Target, a CULT domain-containing protein from Pseudomonadota: MLFFDPHREAERRQSQLAQAQPKEEREKRLFCAACKQPVTHQDERIAVAGGHEHRCANPHGLSFRIGCFRDAAGCAAVGAATIEYTWFQGYAWRIAVCAHCRAHLGWRFEADAERFHGLIVDRLTSIGPARGS

Starting minibinder, 93 residues: SEEIEEELKRRIKAILDSLEDNLSPGAKSYAELIKELLDVGQDNLEEVAENFVSPVLASLEGKDDEKSREIREKLEEVKSLVEEFVERVRRRR

Backbone model:
């Protein structure tokens, strides 16, 4: 009559998830391309204004390919927030730099209680610091 | 050669300081970052300098008064001095 044990099935499912999570999360880190310090994580990617990636240009045609991230713990902000030439209507921005080497990584965008980082994707790498052999 | 690099830093900082009263908040933030990167000798200083210069030039588009000309000349000088500084830092490596 009963051919299924829900307790055994739940235990197998939990065991499989637990074994995969730590390794998978370590492989999802994003680093500063200049100094290889951690900046953010692929799980922090979000969509803003219809997409994660945007090609944005400043008034003189400098163009950046940016990705939107909810949080970027490896960034520090520079200067005061301003709406001047913002690419995301309703958001002020501040310069975002690598907290370690100060390389310019993008901008922190702020609106009321909401914020995100627009990071220049070419200045991030999934290849971290050299590991011991 | 390091004495020349220090003189370049001083000249760049002096020009940025002379511009301060004419800078928007965003431009002030880029100017602040330029000063930090000069002290560290960071390779991407040229990119930051372009992010400083381009918006200020855009804000001056169509203006031809004496103040606007003076600011353009200072921006050109900053760009040139940063290029020279970065070149010298790269040659030391």
């Amino acid at each position: 009559m009963l051919f299924f044990d829900p307790h055994r099935e739940a235990e197998r499912r939990q065991s499989q998830l637990a074994q995969a999570q730590p390794k998978e999360e370590r492989e999802k880190r994003l680093f500063c391309a200049a100094c290889k310090q951690p900046v953010t994580h692929q799980d922090e990617r979000i969509a803003v204004a219809g997409g994660h990636e945007h090609r944005c240009a400043n008034p003189h045609g400098l163009s950046f390919r940016i990705g939107c991230f909810r949080d970027a713990a490896g960034c520090a902000a520079v200067g005061a927030a301003t709406i001047e030439y913002t690419w995301f209507q309703g958001y002020a921005w501040r310069i975002a730099v690598c907290a370690h080497c100060r390389a310019h990584l993008g901008w922190r965008f702020e609106a009321d209680a909401e914020r995100f980082h627009g990071l220049i994707v070419d200045r991030l790498t999934s290849i971290g610091p050299a590991r011991g052999s | 050669s390091e004495e020349i690099e220090e003189e370049l830093k001083r000249r760049i900082k002096a020009i940025l300081d002379s511009l301060e009263d004419n800078l928007s908040p965003g431009a002030k933030s880029y100017a602040e970052l330029i000063k930090e990167l000069l002290d560290v000798g960071q390779d991407n200083l040229e990119e930051v300098a372009e992010n400083f210069v381009s918006p200020v030039l855009a804000s001056l588009e169509g203006k031809d008064d004496e103040k606007s000309r003076e600011i353009r000349e200072k921006l050109e000088e900053v760009k040139s001095l940063v290029e020279e500084f970065v070149e010298r830092v790269r040659r030391r490596r």

The binder meets the target mainly through its second and third helices. Helix 2 lies across target strands bearing Val78, Trp93, Ile95, Val97 and Trp107, between the target's loop residues Glu84 and Arg102. Helix 3 runs past the target's Arg123, Leu62 and His60. All structures and outcomes here come from computational prediction, and no binding was measured.

## Variant 1: P25E

The binder's Pro25, at the start of helix 2, only grazes target Thr82 and Glu84. With P25E, the binder is predicted to end up binding worse. The glutamate brushes those residues and target Ala80 without forming a firm contact, so the contacts offer little explanation. The starting sequence remains the working design.

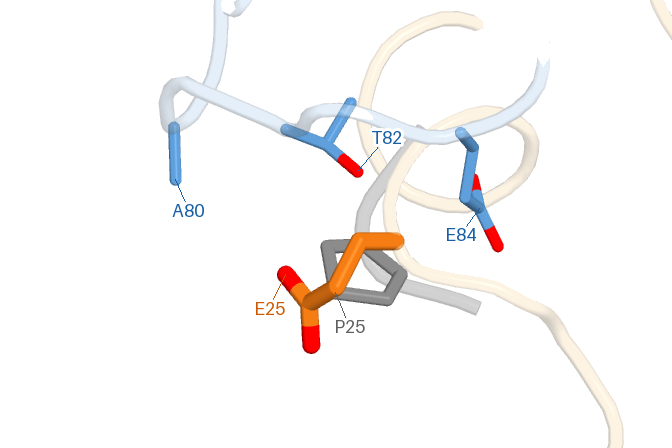
P25E beside target Ala80, Thr82 and Glu84, with the old side chain gray, the new one orange and target residues blue. Only one of the repeated predictions is pictured each time, with dashes for its possible hydrogen bonds; the description keeps to bonds found in a majority of the models.

## Variant 2: E36Y/E47Q/A58P

Binder Glu36 and Glu47 form salt bridges with target Arg102 and Arg123, respectively, while Ala58 rests against target His60 and hydrogen-bonds to it through its backbone. In predicted binding, this variant is far inferior to the working design. No reliable complex emerges. Removing both acids and placing proline in a helix could each contribute.

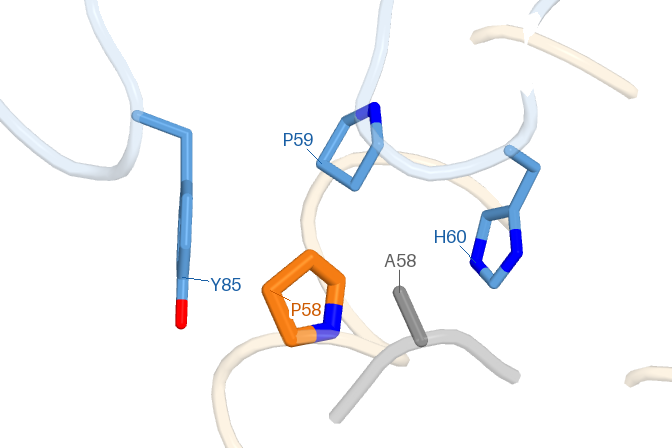
A58P near target Pro59, His60 and Tyr85.

## Variant 3: S29T/Y30I/E50F

Binder Ser29 lies against target Ile95, and Glu50 against target Leu62. Between them in sequence, Tyr30 covers target Trp93 and Ile95 and hydrogen-bonds to Trp107. The variant's predicted affinity falls sharply, and its placement becomes uncertain. Isoleucine offers neither tyrosine's ring nor its hydroxyl, a plausible cost, though the other substitutions may share the blame.

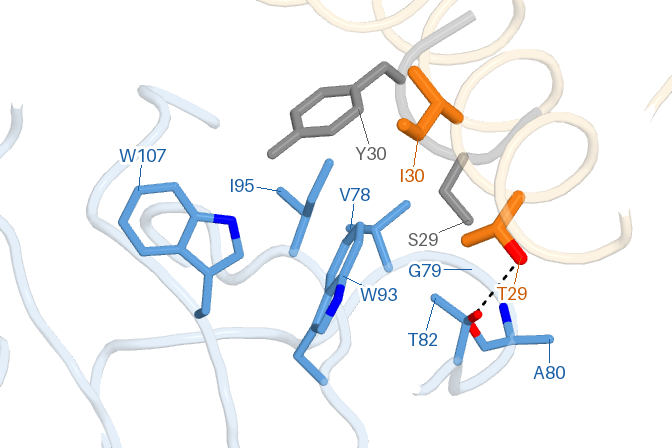
S29T and Y30I near target Val78, Trp93, Ile95 and Trp107.

## Variant 4: P25M/Y30F/S59D

This variant changes the binder's lightly touching Pro25, its closely packed Tyr30, and Ser59, which has no consistent target contact. The combination is predicted to strongly disfavor complex formation, leaving no dependable binding geometry. Phenylalanine keeps the ring but cannot hydrogen-bond to target Trp107. The hydroxyl may therefore matter, although it is not tested alone.

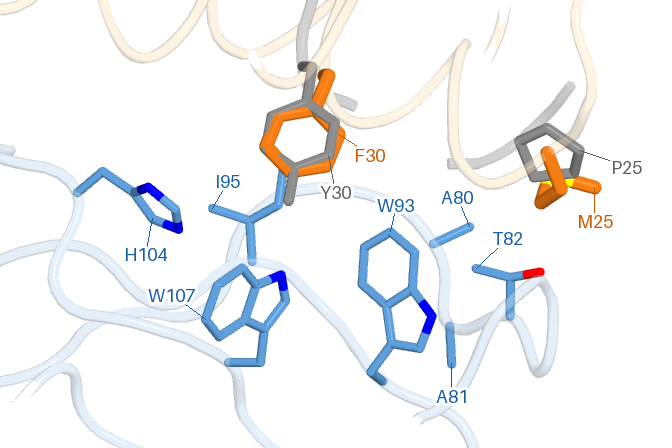
Y30F and P25M near target Thr82, Trp93, Ile95 and Trp107.

## Variant 5: L33M

Binder Leu33, in the middle of helix 2, packs against target Val97. With L33M, the binder is expected to bind far worse, and it no longer settles convincingly on the target. Methionine is also hydrophobic, but longer and more flexible, which suggests that leucine's compact, branched shape matters here.

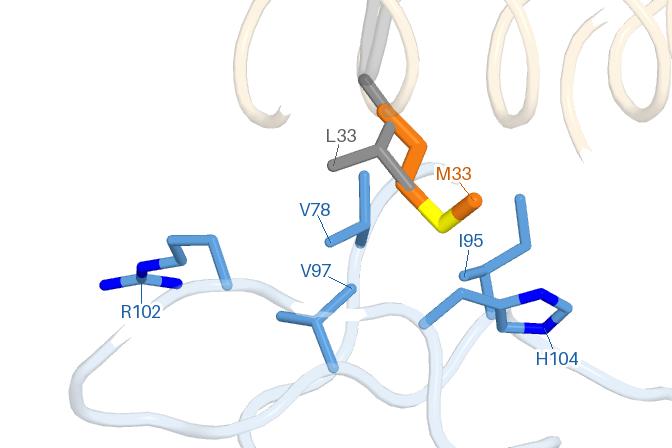
L33M near target Val78, Ile95, Val97 and His104.

## Variant 6: A58T

The binder's Ala58 contacts target His60 through packing and a backbone hydrogen bond. A58T makes the binder a weaker predicted partner than the working design. Threonine still packs and hydrogen-bonds with that histidine, but binder Glu50 loses its contact with target Leu62. The branched side chain may nudge helix 3 out of place.

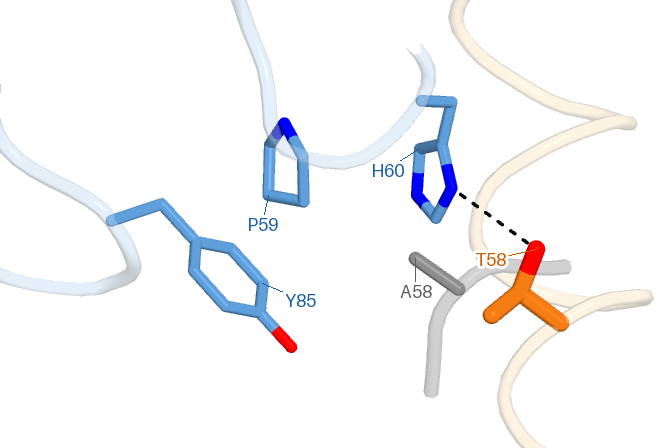
A58T beside target Pro59, His60 and Tyr85.

## Variant 7: L33W

L33W puts a large aromatic ring where binder Leu33 meets target Val97. Computed affinity drops steeply, with no trustworthy arrangement of the two chains. Tryptophan is probably too bulky for the space. Together with the methionine result, this suggests that hydrophobicity alone is insufficient.

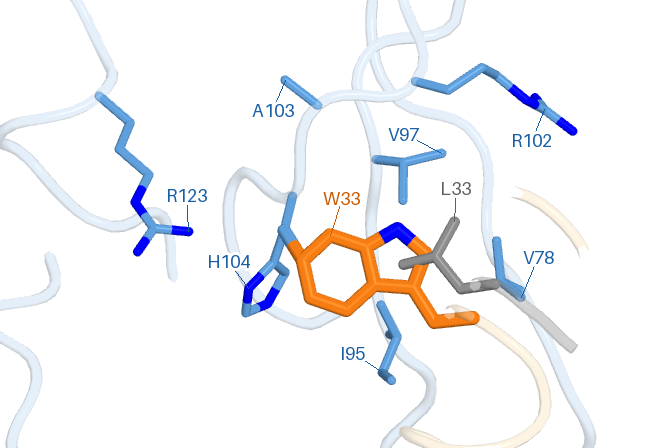
L33W near target Val78, Ile95, Val97 and His104.

## Variant 8: G26N/S59W

Binder Gly26 hydrogen-bonds through its backbone to target Glu84, whereas Ser59 makes no lasting contact. G26N/S59W is predicted to work heavily against complex formation, and the binder's position is unresolved. A side chain at position 26 could obstruct the close approach that glycine allows, but the tryptophan's effect cannot be separated out.

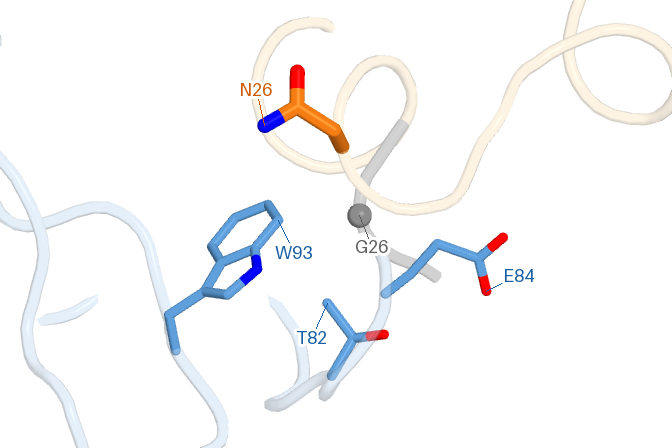
G26N near target Thr82, Glu84 and Trp93.

## Variant 9: E36D/N44V

Binder Glu36 both packs and pairs with target Arg102, and Asn44 skims target Ala103 and His104. With E36D/N44V, modelled binding ends up worse.

Aspartate keeps the salt bridge, but neither it nor binder Leu37 now packs against the arginine. Val44 makes only glancing contacts. Binder Leu33 gains target Ile95 and His104, and binder Glu47 gains target Leu62, evidently without compensating. The shorter acid may supply charge while giving up useful packing.

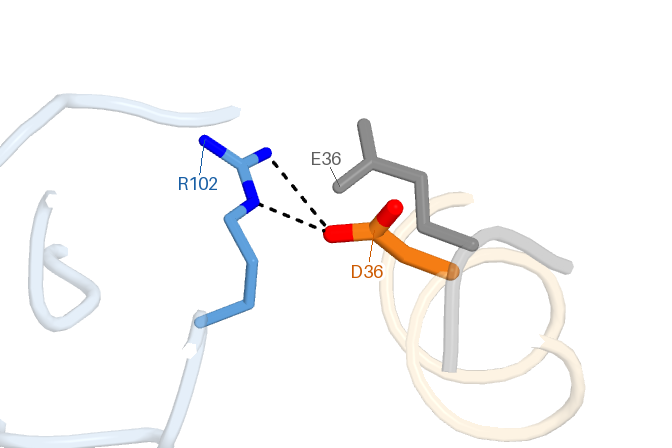
E36D beside target Arg102.

## Variant 10: E50Y/L57F/A58G

On helix 3, Glu50 lies against target Leu62, Leu57 grazes target His60, and Ala58 engages that histidine more closely. This variant is computed to be inferior to the working design.

Tyr50 retains the leucine contact, but Phe57 has no steady partner and Gly58 scarcely reaches the histidine. Binder Tyr30 also loses target Trp93, and binder Gln42 loses its hydrogen bond to the backbone of target Cys101. Glycine's missing methyl group and poor helix propensity may loosen the interface.

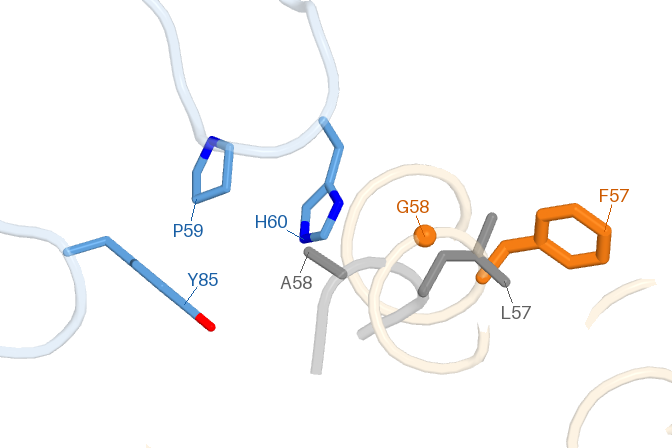
A58G and L57F near target Pro59, His60 and Tyr85.

## Variant 11: Q42H/N51Q

Gln42, in the binder's loop between helices 2 and 3, hydrogen-bonds to the backbone of target Cys101. Binder Asn51 only brushes target Asn58, Leu62, Phe64 and His104. With Q42H/N51Q, predicted affinity increases.

His42 trades the hydrogen bond for packing against target Cys101 and Ala103. The longer Gln51 reaches target Phe64 and hydrogen-bonds to His104. Binder Leu33 and Val48 now also pack against that histidine, and binder Asn44 bonds to its backbone. A closer fit here probably explains the gain, though neither substitution can be credited alone. This becomes the working design.

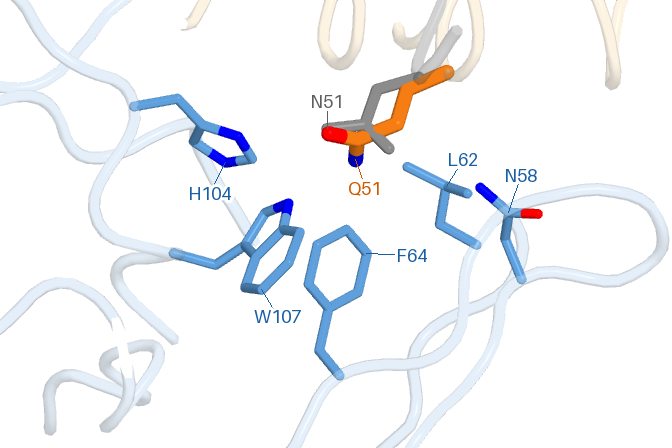
N51Q among target Asn58, Leu62, Phe64 and His104.

## Variant 12: G26N/Y30I/E32L

Binder Gly26 bonds to target Glu84, Tyr30 engages target Trp93, Ile95 and Trp107, and Glu32 leans on target Val78. Replacing all three is expected to strongly disfavor the complex. No credible docking is found. G26N and Y30I each appeared in an earlier variant that fared similarly, which casts suspicion on them without settling the cause.

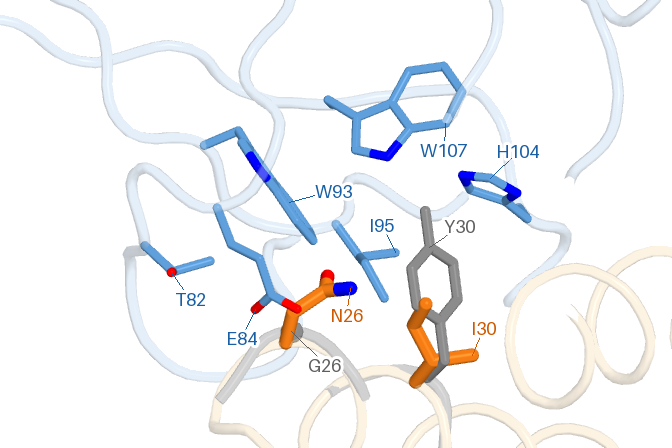
G26N and Y30I, laid onto the earlier design's pose, near target Glu84, Trp93, Ile95 and Trp107.

## Variant 13: A27P/L33Q/L37M

Binder Ala27 grazes target Glu84, Leu33 now contacts target Val97 and His104, and Leu37 rests on target Arg102. With this trio, the binder is predicted to bind much worse, and its orientation is uncertain. Polar glutamine seems ill suited to the already sensitive position 33, and proline could also disturb helix 2.

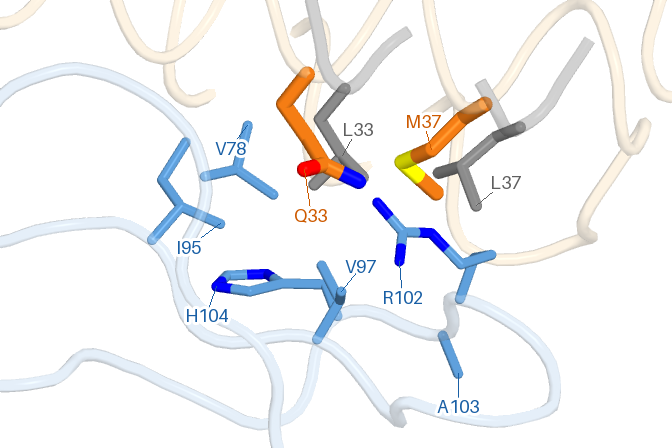
L33Q and L37M near target Val97, Arg102 and His104.

## Variant 14: G26S/S29G/E47K

Binder Gly26 bonds to target Glu84, Ser29 packs against target Ile95, and Glu47 touches target Leu62 while pairing with Arg123. The variant's modelled binding is far inferior to the working design's.

Ser26 keeps a hydrogen bond to the glutamate and reaches target Trp93, and binder Pro55 gains target His60. However, Gly29 barely meets the target, binder Val48 loses target His104, and Lys47 sits close to target Arg123. Replacing attraction with repulsion there is a likely contributor.

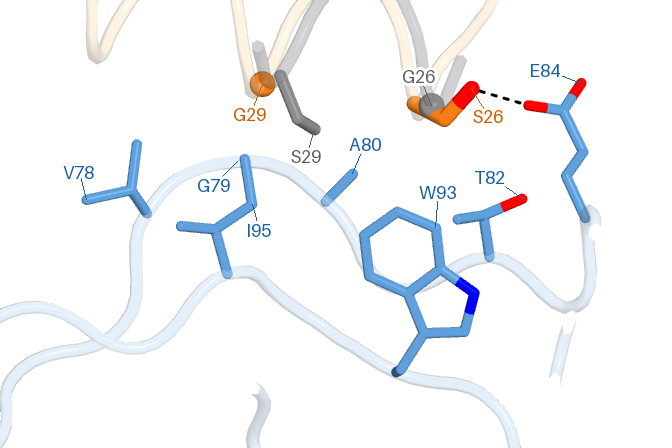
G26S and S29G near target Val78, Glu84, Trp93 and Ile95.

## Variant 15: P55Y

Binder Pro55, within helix 3, has no persistent contact with the target. With P55Y, computed affinity rises.

The tyrosine packs against target Asn58, Pro59, Glu84, Tyr85 and Trp93, and hydrogen-bonds to Asn58. Nearby, binder Ser54 bonds to the backbone of target Pro59, and binder Ala58 gains packing on target Pro59 and Tyr85. A ring with a polar tip appears to suit this unused, partly aromatic surface, and removing proline may also steady the helix. P55Y joins the working design.

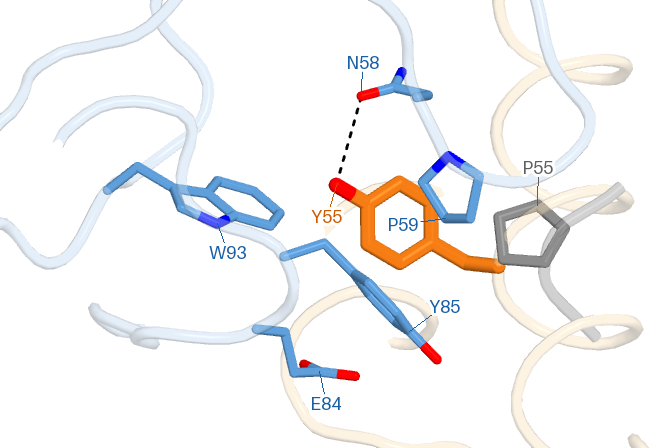
P55Y among target Asn58, Pro59, Glu84, Tyr85 and Trp93.

## Variant 16: V40I

Binder Val40, at the end of helix 2, lightly touches target Cys101. V40I is predicted to leave complex formation essentially unaffected.

Isoleucine reaches target Arg102, while binder Gln51 and Leu57 gain target Leu62 and His60, respectively. Meanwhile, binder Glu47 loses target Leu62, and binder Tyr55 stops packing on target Asn58. These changes may cancel out. The working design keeps valine.

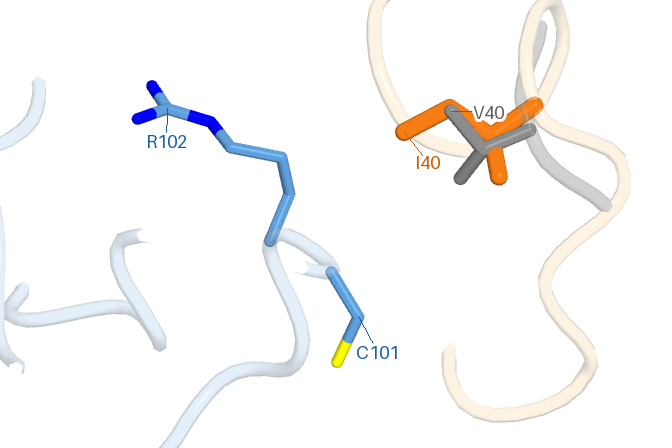
V40I beside target Cys101 and Arg102.

## Variant 17: Y30E/E47K/E50M

Binder Tyr30 engages target Trp93, Ile95 and Trp107. Binder Glu47 pairs with target Arg123 and touches Leu62 and Phe64, and binder Glu50 also contacts that leucine. With all three replaced, expected binding ends up far worse, and no well-defined complex results. Putting an acid on a hydrophobic patch and a lysine near an arginine could both be costly.

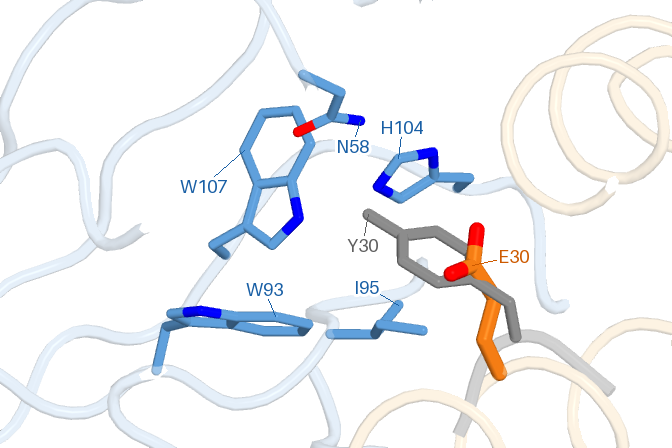
Y30E, laid onto the earlier design's pose, near target Trp93, Ile95 and Trp107.

## Variant 18: P25E/L45A/Q51V

Binder Pro25 skims target Thr82 and Glu84, and Leu45 has no steady contact. Binder Gln51 packs against target Phe64 and hydrogen-bonds to Asn58 and His104. In predicted binding, this variant is superior to the working design.

Val51 gives up the hydrogen bonds but packs against both target Leu62 and Phe64, a natural setting for a nonpolar side chain. Glu25 bonds to target Glu84 through its backbone, which proline, lacking an amide hydrogen, cannot do. Ala45 remains uninvolved.

Elsewhere, binder Tyr55 gains a hydrogen bond to target Glu84 but loses packing on Asn58. Binder Ser54 loses its bond to target Pro59 and takes up packing on Leu62, which binder Glu47 leaves. Binder Asn44 gains target Ala103. Since P25E alone was unfavorable earlier, its effect may depend on context, or its companions may outweigh it. All three substitutions are carried forward.

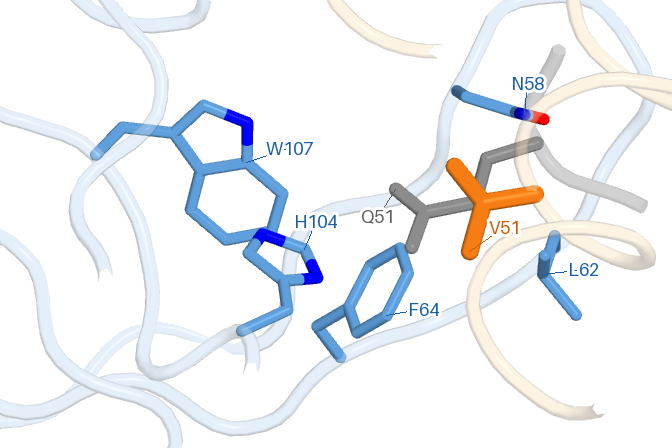
Q51V among target Asn58, Leu62, Phe64 and His104.

## Variant 19: V51I

Binder Val51 packs against target Leu62 and Phe64. With V51I, predicted affinity is roughly maintained. Isoleucine touches the same residues, so its extra carbon seems tolerated but adds little. Valine stays.

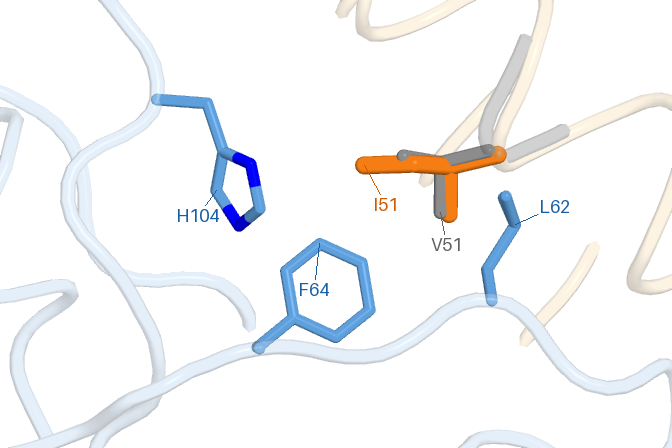
V51I beside target Leu62, Phe64 and His104.

## What the predictions favor

The best design is variant 18, carrying P25E/Q42H/L45A/Q51V/P55Y. It has a confidently modelled interface and is predicted to bind far better than the start.

Final sequence: SEEIEEELKRRIKAILDSLEDNLSEGAKSYAELIKELLDVGHDNAEEVAEVFVSYVLASLEGKDDEKSREIREKLEEVKSLVEEFVERVRRRR

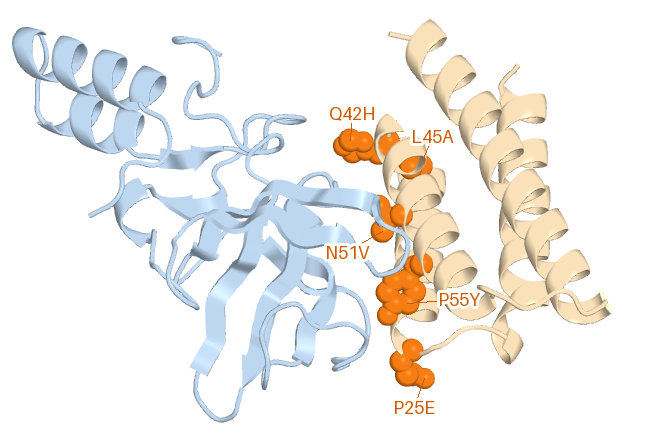
The final complex, with the target pale blue, the binder pale orange and side chains that differ from the start as orange spheres.

On helix 2, the predictions favor Leu33 against target Val78, Val97 and His104, where even methionine is poorly tolerated. They also support keeping Tyr30 against target Trp93, Ile95 and Trp107, and Gly26 near target Glu84, though both were changed only in combinations. In the following loop, His42 offers a ring to target Cys101 and Ala103.

On helix 3, the clearest single gain is tyrosine at position 55, packing against target Tyr85 and Trp93 with a hydrogen bond to Glu84. Valine or isoleucine at position 51 suits target Leu62 and Phe64, and alanine at 58 fits beside target Pro59. Glutamates at binder positions 36 and 47 complement target Arg102 and Arg123.

The predictions argue against reshaping Leu33, enlarging Ala58, stripping Tyr30 of its ring or hydroxyl, or placing positive charge opposite target Arg123. They favor preserving those contacts while filling nearby unused surface with side chains of matching shape and polarity.